# A helical minibinder against a fish CARD protein

## The target and its site

Our target was a CARD domain-containing protein from the Percomorphaceae, a large group of fishes, and the sequence here may represent just one domain of it.

Target sequence: MEPEHRAVLRKFRVHLSDQLLVSDSIVPFLFQEGVLTEAQVEQVEGQLTNRQKNLKLLDILPNRGPRAFGAFLEALQDFSWIRDQLLLELQNTASAGTPGENTPGTGSTGENIPAEHTGTRSPGEN

The site combined helices and loops. Its helical part included the hydrophobic Pro28, Phe29, Phe31 and Trp81, along with Glu33, Glu38 and Glu45. The loops supplied Ser23, Asp24 and Ser25 on one stretch, and Gln77, Asp78 and Phe79 on another. It was therefore a surface of exposed rings among acidic side chains.

We began with a 65-residue helical minibinder that had no reliably predicted position on the target.

Starting sequence: QLPPEFYQALRQAWRERYPIFKARRDAARAAGDPEGIKQVYRDYYDSMKRVREELRAEFLALMQQ

Backbone model:
Amino acid sequence: MEPEHRAVLRKFRVHLSDQLLVSDSIVPFLFQEGVLTEAQVEQVEGQLTNRQKNLKLLDILPNRGPRAFGAFLEALQDFSWIRDQLLLELQNTASAGTPGENTPGTGSTGENIPAEHTGTRSPGEN
Amino acid sequence: QLPPEFYQALRQAWRERYPIFKARRDAARAAGDPEGIKQVYRDYYDSMKRVREELRAEFLALMQQ
């Protein structure tokens, strides 16, 4: 799964775990598309609560290859308010470009890198 | 672009179909029928695809009036 897609799922983890009360469509779809194995479906369904089921799914998806995020978005086509929130965040992250631009304090604090780096001092003071 | 009633109808359609799907999947698992399991999943998704298409056409026609 692409780093941008992982970041979106991580940022929205709590929100998704609360909103996916109807995961009964999402998990079956992801199995049908080959994103989930039968064992992984059983791992998700075996969780005690709906929230835990959602969190388990969100733990598996990043490790299911480059198509997993797109298949997850397609599974959400009937829940467009959630899908649209993810797409908007993905668009904002992709448009912002490099991690330095999206990680205020980390990138701009080139200062995360020891101040002895001359390149960091010159650009960072702009 | 579609009204909230459209998405409510889709959610309800999923909720109505899930118990039937689960019962059929559990029966196929008990029978040791991995091809039957795949077919039950396909039928569940294909059923909802038809419902989605019908509902979308209905709501788009209403919005044109």
């Amino acid at each position: 799964m692409e780093p941008e897609h992982r970041a979106v799922l991580r940022k929205f983890r709590v929100h998704l775990s609360d909103q996916l009360l109807v995961s009964d469509s999402i998990v079956p779809f992801l199995f049908q598309e080959g994103v989930l194995t039968e064992a992984q479906v059983e791992q998700v369904e075996g969780q005690l609560t709906n929230r835990q089921k959602n969190l388990k799914l969100l733990d598996i998806l990043p490790n299911r290859g480059p198509r997993a995020f797109g298949a997850f978005l397609e599974a959400l086509q009937d829940f467009s308010w959630i899908r649209d929130q993810l797409l908007l965040e993905l668009q904002n992250t992709a448009s912002a470009g490099t991690p330095g631009e999206n990680t205020p304090g980390t990138g701009s604090t080139g200062e995360n890198i020891p101040a002895e780096h001359t390149g960091t001092r010159s650009p960072g003071e702009n | 672009q579609l009204p909230p009633e459209f998405y409510q109808a889709l959610r309800q359609a999923w909720r109505e179909r899930y118990p039937i799907f689960k019962a059929r999947r559990d029966a196929a698992r008990a029978a040791g029928d991995p091809e039957g399991i795949k077919q039950v999943y396909r039928d569940y998704y294909d059923s909802m695809k038809r419902v989605r298409e019908e509902l979308r056409a209905e709501f788009l026609a209403l919005m044109q009036q």

Every structure and binding effect I describe came from computation, and none was measured. A script chose the edits, and each variant was compared with the working design, meaning the best one up to that point.

## The binder's two helices

The first variant put lysine in place of Leu10, on the binder's first helix, and glutamate in place of Tyr41, on its second. With the starting pose uncertain, neither old residue had a known partner. Predicted affinity fell. The variant had no dependable pose either, so contacts could not tell us why.

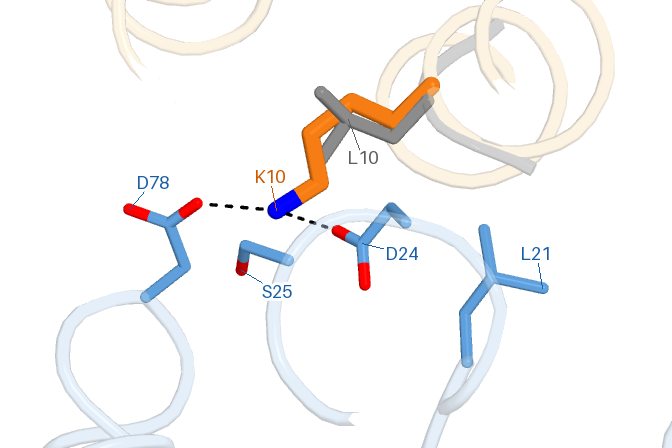
Lysine in place of Leu10 near the target's Leu21, Asp24, Ser25 and Asp78, with the old binder overlaid on the new pose, the old side chain gray, the new one orange and target residues blue. Dashes in these pictures mark polar contacts in a single prediction; the discussion ignores those that don't recur across predictions.

Next came asparagine in place of Arg11 and tryptophan in place of Tyr18, both first-helix residues with no assignable contacts. Again predicted affinity decreased, and the pose stayed unresolved. Giving up a positive charge might have been costly against an acidic site, but the two edits could not be separated.

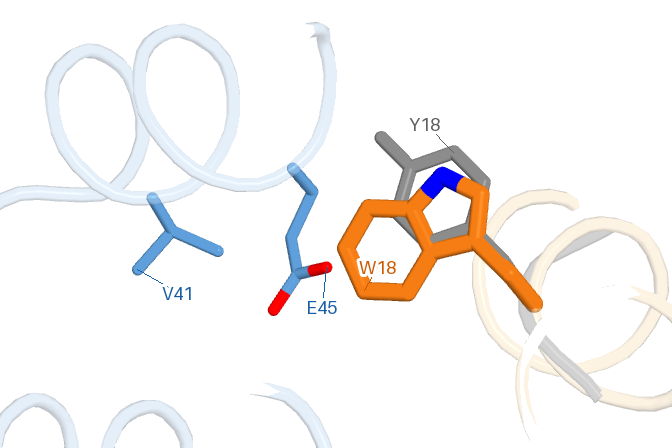
Tryptophan in place of Tyr18 near the target's Val41 and Glu45, with the old binder overlaid on the new pose.

On the second helix, we saw aspartate in place of Tyr41 and lysine in place of Tyr45, neither tyrosine having an established partner. The result was a fall in predicted affinity. No clear binding mode emerged, although trading aromatic rings for charges may have removed useful hydrophobic surface.

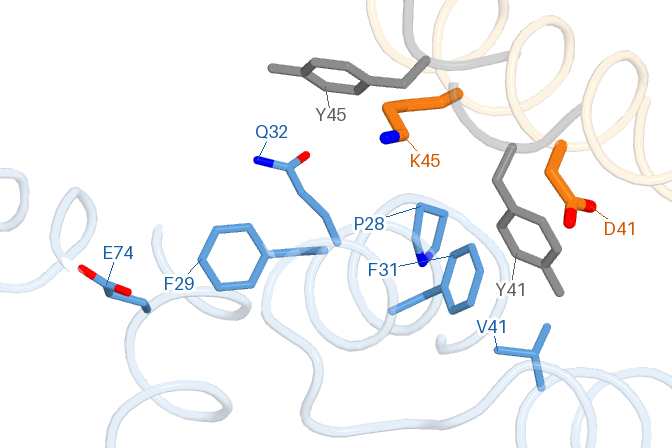
Aspartate in place of Tyr41 and lysine in place of Tyr45, with the target's Pro28, Phe29, Phe31 and Gln32.

Then came valine in place of Leu10 and valine in place of Ile37, one on each helix, again with no old contacts to go on. Predicted affinity rose sharply, and this became the working design. Now there was a credible pose, in which Val10 lay against the target's Asp78 and Val37 made no consistent contact. Each edit removed one carbon while staying hydrophobic, which perhaps let the helices settle onto the target. This variant alone could not divide the credit.

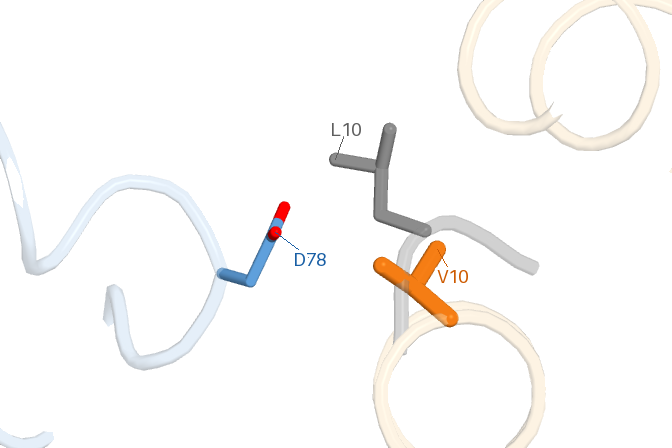
Valine in place of Leu10, beside the target's Asp78.

The following variant had glutamate in place of Gln8, on the first helix, and glutamate in place of Asp46, on the second. Neither old residue touched the target consistently. Predicted affinity decreased. The glutamates found no steady partners, while elsewhere the binder's Tyr7 lost a hydrogen bond to the target's Ser80, and its Arg29 lost contact with the target's Glu38. Extra negative charge may have been unwelcome, but the local contacts did not explain these distant losses.

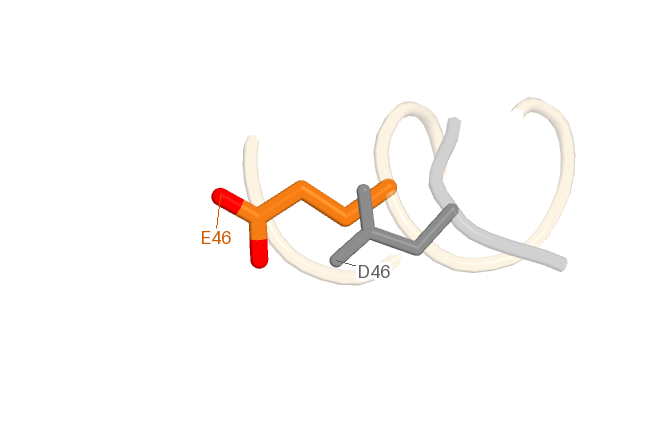
Glutamate in place of Asp46, with no target residue close enough to be drawn.

## The first helix and the target's loops

Now consider phenylalanine in place of Arg15, together with arginine in place of Tyr18. Arg15 had grazed the target's Leu21 and Asp24, while Tyr18 rested on Ser23 and Asp24 and hydrogen-bonded to Glu45. Predicted affinity fell steeply, and the pose became uncertain. The variant still had a ring and a positive charge, only in exchanged positions, so their placement probably mattered more than overall composition.

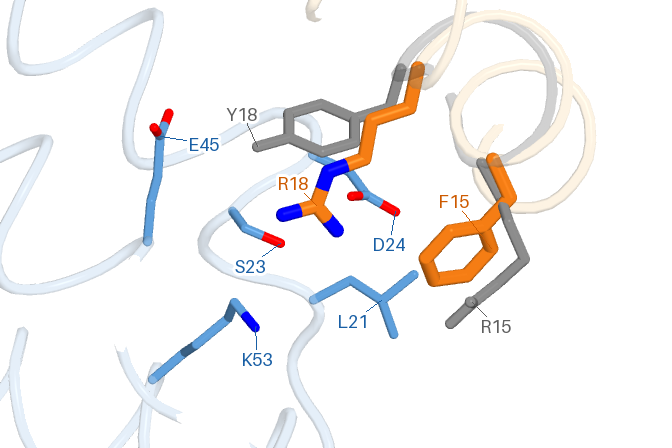
Phenylalanine in place of Arg15 and arginine in place of Tyr18, overlaid on the earlier pose near the target's Leu21, Ser23, Asp24 and Glu45.

Further along that helix came arginine in place of Phe21, whose ring had lain against the target's Pro28. This single edit brought a large decrease in predicted affinity. The binder could no longer be placed reliably. Proline offers a nonpolar ring that pairs well with aromatics, and a flexible, charged arginine was probably a poor cover for it, even on an acidic target.

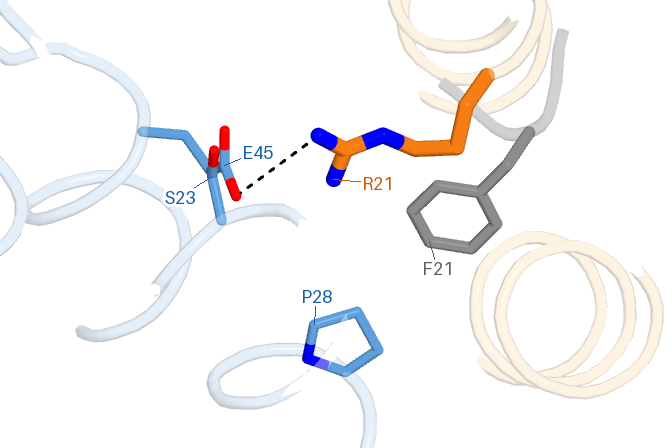
Arginine in place of Phe21, with the target's Ser23, Pro28 and Glu45.

Near the start of the helix was threonine in place of Tyr7. The tyrosine had contacted the target's Asp78, Ser80 and Trp81 and formed a hydrogen bond with Ser80. Predicted affinity fell. Threonine only brushed Asp78, which suggested that a hydroxyl on so short a side chain could not match the reach and surface of tyrosine.

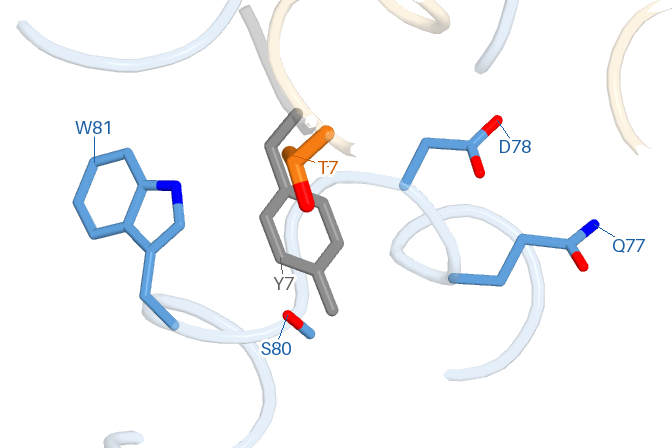
Threonine in place of Tyr7, with the target's Asp78, Ser80 and Trp81.

The next edit was leucine in place of Trp14. This tryptophan sat between the target's loops, lying against Asp24 and Ser25 and donating a hydrogen bond to Asp78. Predicted affinity increased greatly, and the leucine joined both valines in the working design.

Leu14 itself only skimmed Ser25 and Asp78, but the pose shifted. The binder's Arg11 now lay against Asp78 and hydrogen-bonded to its backbone, and Arg15 settled onto Asp24, although Tyr7 gave up its hydrogen bond to Ser80. My reading is that the bulky tryptophan had kept the arginines from their acidic partners. A residue can make good contacts of its own and still obstruct better ones.

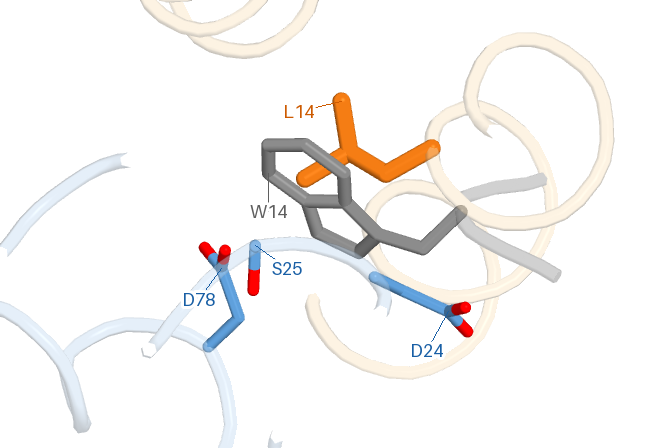
Leucine in place of Trp14, with the target's Asp24, Ser25 and Asp78.

## The second helix and the Asp78 loop

On the second helix, isoleucine in place of Val37 restored the starting residue. The valine had made only glancing contact with the target's Glu38. Predicted affinity fell a long way. Isoleucine touched Glu38 just as lightly, yet the binder's distant Tyr7 lost contact with the target's Asp78. Valine thus mattered here in its own right, perhaps by affecting how the helices sat, though its direct contacts did not explain the effect.

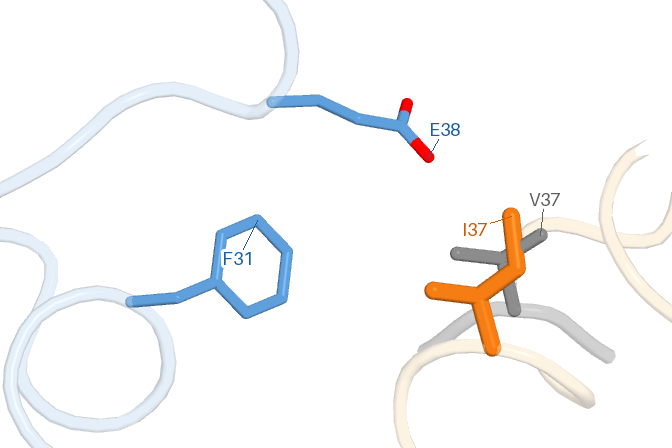
Isoleucine in place of Val37, with the target's Phe31 and Glu38.

Another variant combined threonine in place of Pro4, which had no steady partner, with isoleucine in place of Tyr41, which rested on the target's Pro28 and Phe31. There was a large fall in predicted affinity, and no trustworthy pose remained. A branched isoleucine may have covered those rings less well than flat tyrosine, though losing the proline could also have altered the start of the first helix.

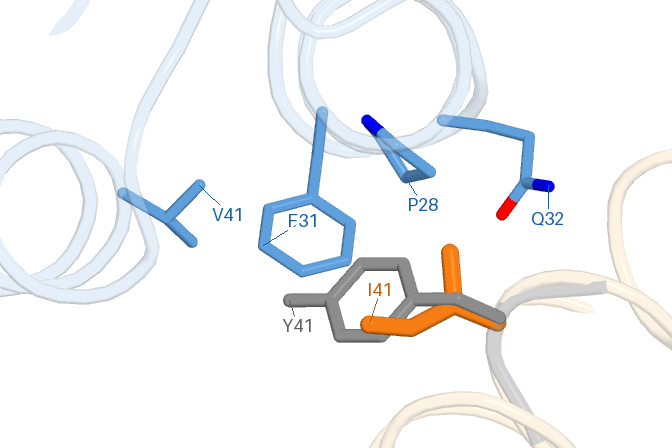
Isoleucine in place of Tyr41, overlaid on the earlier pose near the target's Pro28 and Phe31.

Leucine in place of Val10 was also a return to a starting residue, at a position that lay against the target's Asp78. Predicted affinity decreased sharply, and the binder lost its defined placement. The longer leucine probably crowded that loop. Taken with the reversal at position 37, this indicated that the working design depended on each valine.

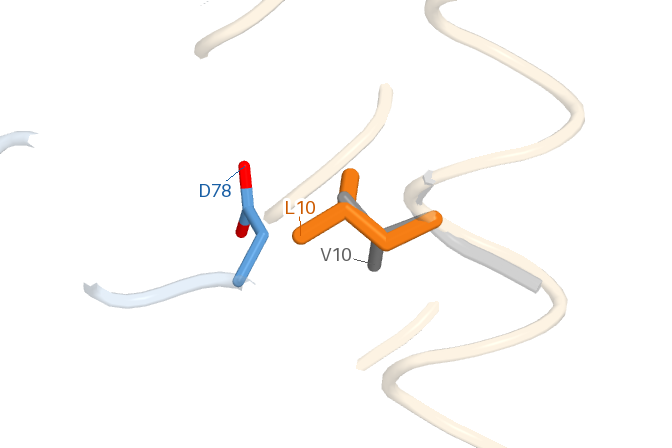
Leucine in place of Val10, overlaid on the earlier pose beside the target's Asp78.

Then we had tryptophan in place of Tyr41 and arginine in place of Tyr45. Tyr41 had covered the target's Pro28 and Phe31, while Tyr45 lay on Phe29 and Gln32 and hydrogen-bonded to Glu33. Down went predicted affinity, by a wide margin, and the pose was no longer dependable. Tryptophan may have been too large, or arginine a poor partner for Phe29, but neither edit was tested alone.

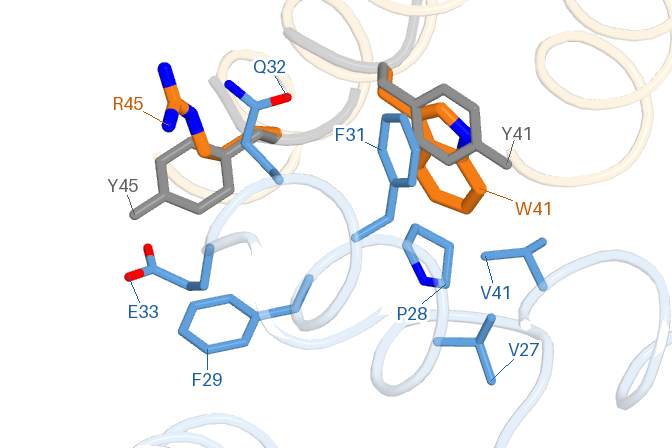
Tryptophan in place of Tyr41 and arginine in place of Tyr45, overlaid on the earlier pose near the target's Pro28, Phe29, Phe31, Gln32 and Glu33.

Back on the first helix came arginine in place of Tyr7 and glutamine in place of Arg11. Tyr7 had touched the target's Asp78 and Ser80. Arg11 had stretched across Asp78, Phe79 and Trp81 and hydrogen-bonded to the Asp78 backbone. Predicted affinity fell heavily, leaving no clear pose. Glutamine is shorter than arginine and uncharged, and a positive charge at position 7 apparently could not make up for changing both residues.

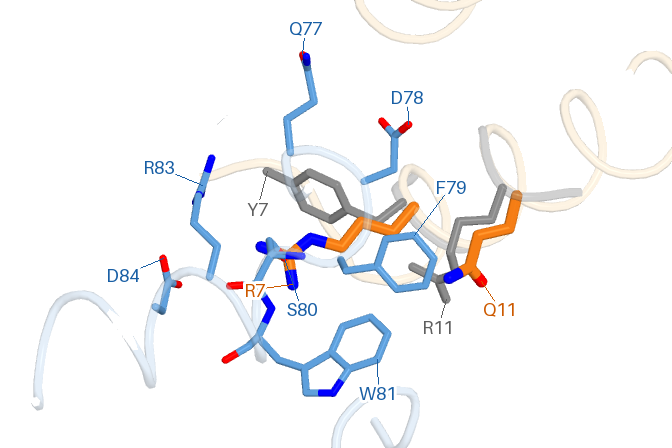
Arginine in place of Tyr7 and glutamine in place of Arg11, overlaid on the earlier pose near the target's Asp78, Phe79, Ser80 and Trp81.

Phenylalanine in place of Tyr7 removed only the hydroxyl from the residue that lay on the target's Asp78 and Ser80. The decrease in predicted affinity was large. The new ring contacted Asp78 and Trp81, but the pose shifted, and the binder's Arg11 lost its hold on Asp78, as did Arg15 on Asp24. The hydrogen bond to Ser80 was already gone in the working design, so it could not account for this. Possibly the hydroxyl helped keep the ring in an orientation that suited the arginines.

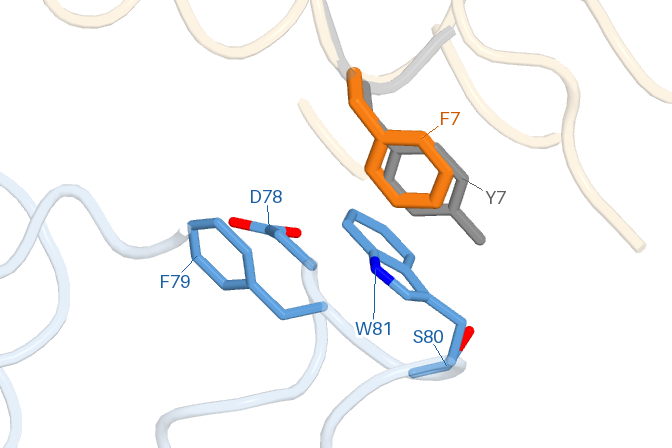
Phenylalanine in place of Tyr7 near the target's Asp78, Ser80 and Trp81, with the old binder overlaid on the new pose.

At the position that brushed the target's Glu38 came histidine in place of Val37. Predicted affinity fell markedly, and the binder could not be positioned with confidence. Histidine and isoleucine differ in polarity, but both are larger than valine, so limited room was a plausible common cause.

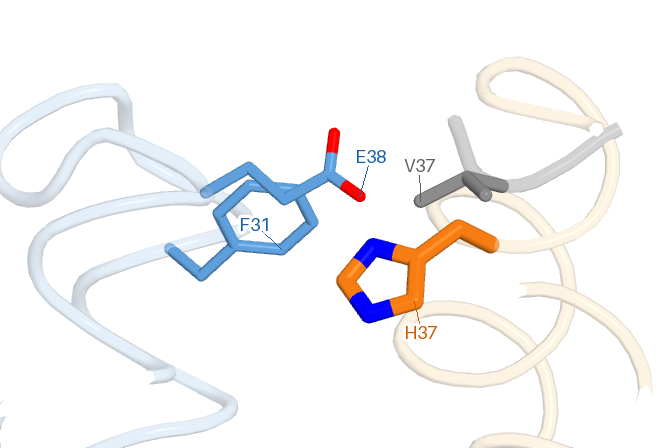
Histidine in place of Val37, with the target's Phe31 and Glu38.

Leucine in place of Val10 also appeared alongside tyrosine in place of Leu14. Val10 had rested on the target's Asp78, and Leu14 had lightly touched Ser25 and Asp78. Predicted affinity decreased greatly, with no settled pose. Tyrosine may have brought back the crowding suspected with tryptophan, but Leu10 had been damaging alone, so the tyrosine's share was unknown.

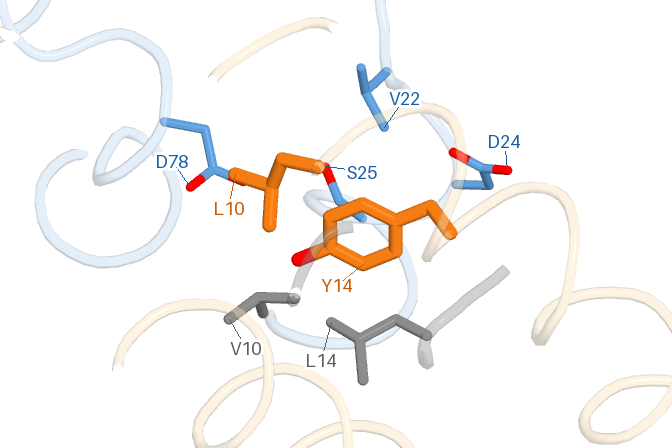
Leucine in place of Val10 and tyrosine in place of Leu14, with the target's Asp24, Ser25 and Asp78.

## The whole interface

The best design carried valine in place of Leu10, leucine in place of Trp14 and valine in place of Ile37. Its predicted affinity had risen far above that of the start, and its interface was now modelled with confidence.

Final sequence: QLPPEFYQAVRQALRERYPIFKARRDAARAAGDPEGVKQVYRDYYDSMKRVREELRAEFLALMQQ

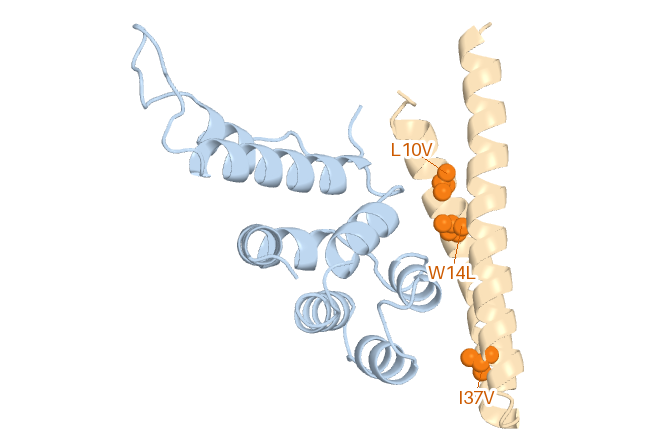
The final complex, with the target pale blue, the binder pale orange and the side chains that differ from the start as orange spheres.

So what did this target want? The predictions favored aromatic side chains over its exposed rings. The binder's Phe21 lay on Pro28, Tyr41 on Pro28 and Phe31, and Tyr45 on Phe29, with a hydrogen bond to Glu33. The binder's Tyr44 and Met48, never edited, extended that cover. Against the loops, Tyr18 lay on Ser23 and Asp24, and position 7 favored tyrosine over both threonine and phenylalanine.

The modelled interface paired the target's acidic residues with binder arginines. Arg11 held the Asp78 backbone, while salt bridges joined Arg15 to Asp24, Arg25 to Glu45, Arg29 to Glu38 and Glu45, and Arg52 to Asp78. Those at positions 25, 29 and 52 were never varied.

Above all, the predictions favored compact hydrophobic side chains at three binder positions: valine at 10 and 37, and leucine at 14. They argued against added bulk there, against trading the interface aromatics for charged residues, and against moving the arginines away from their partners.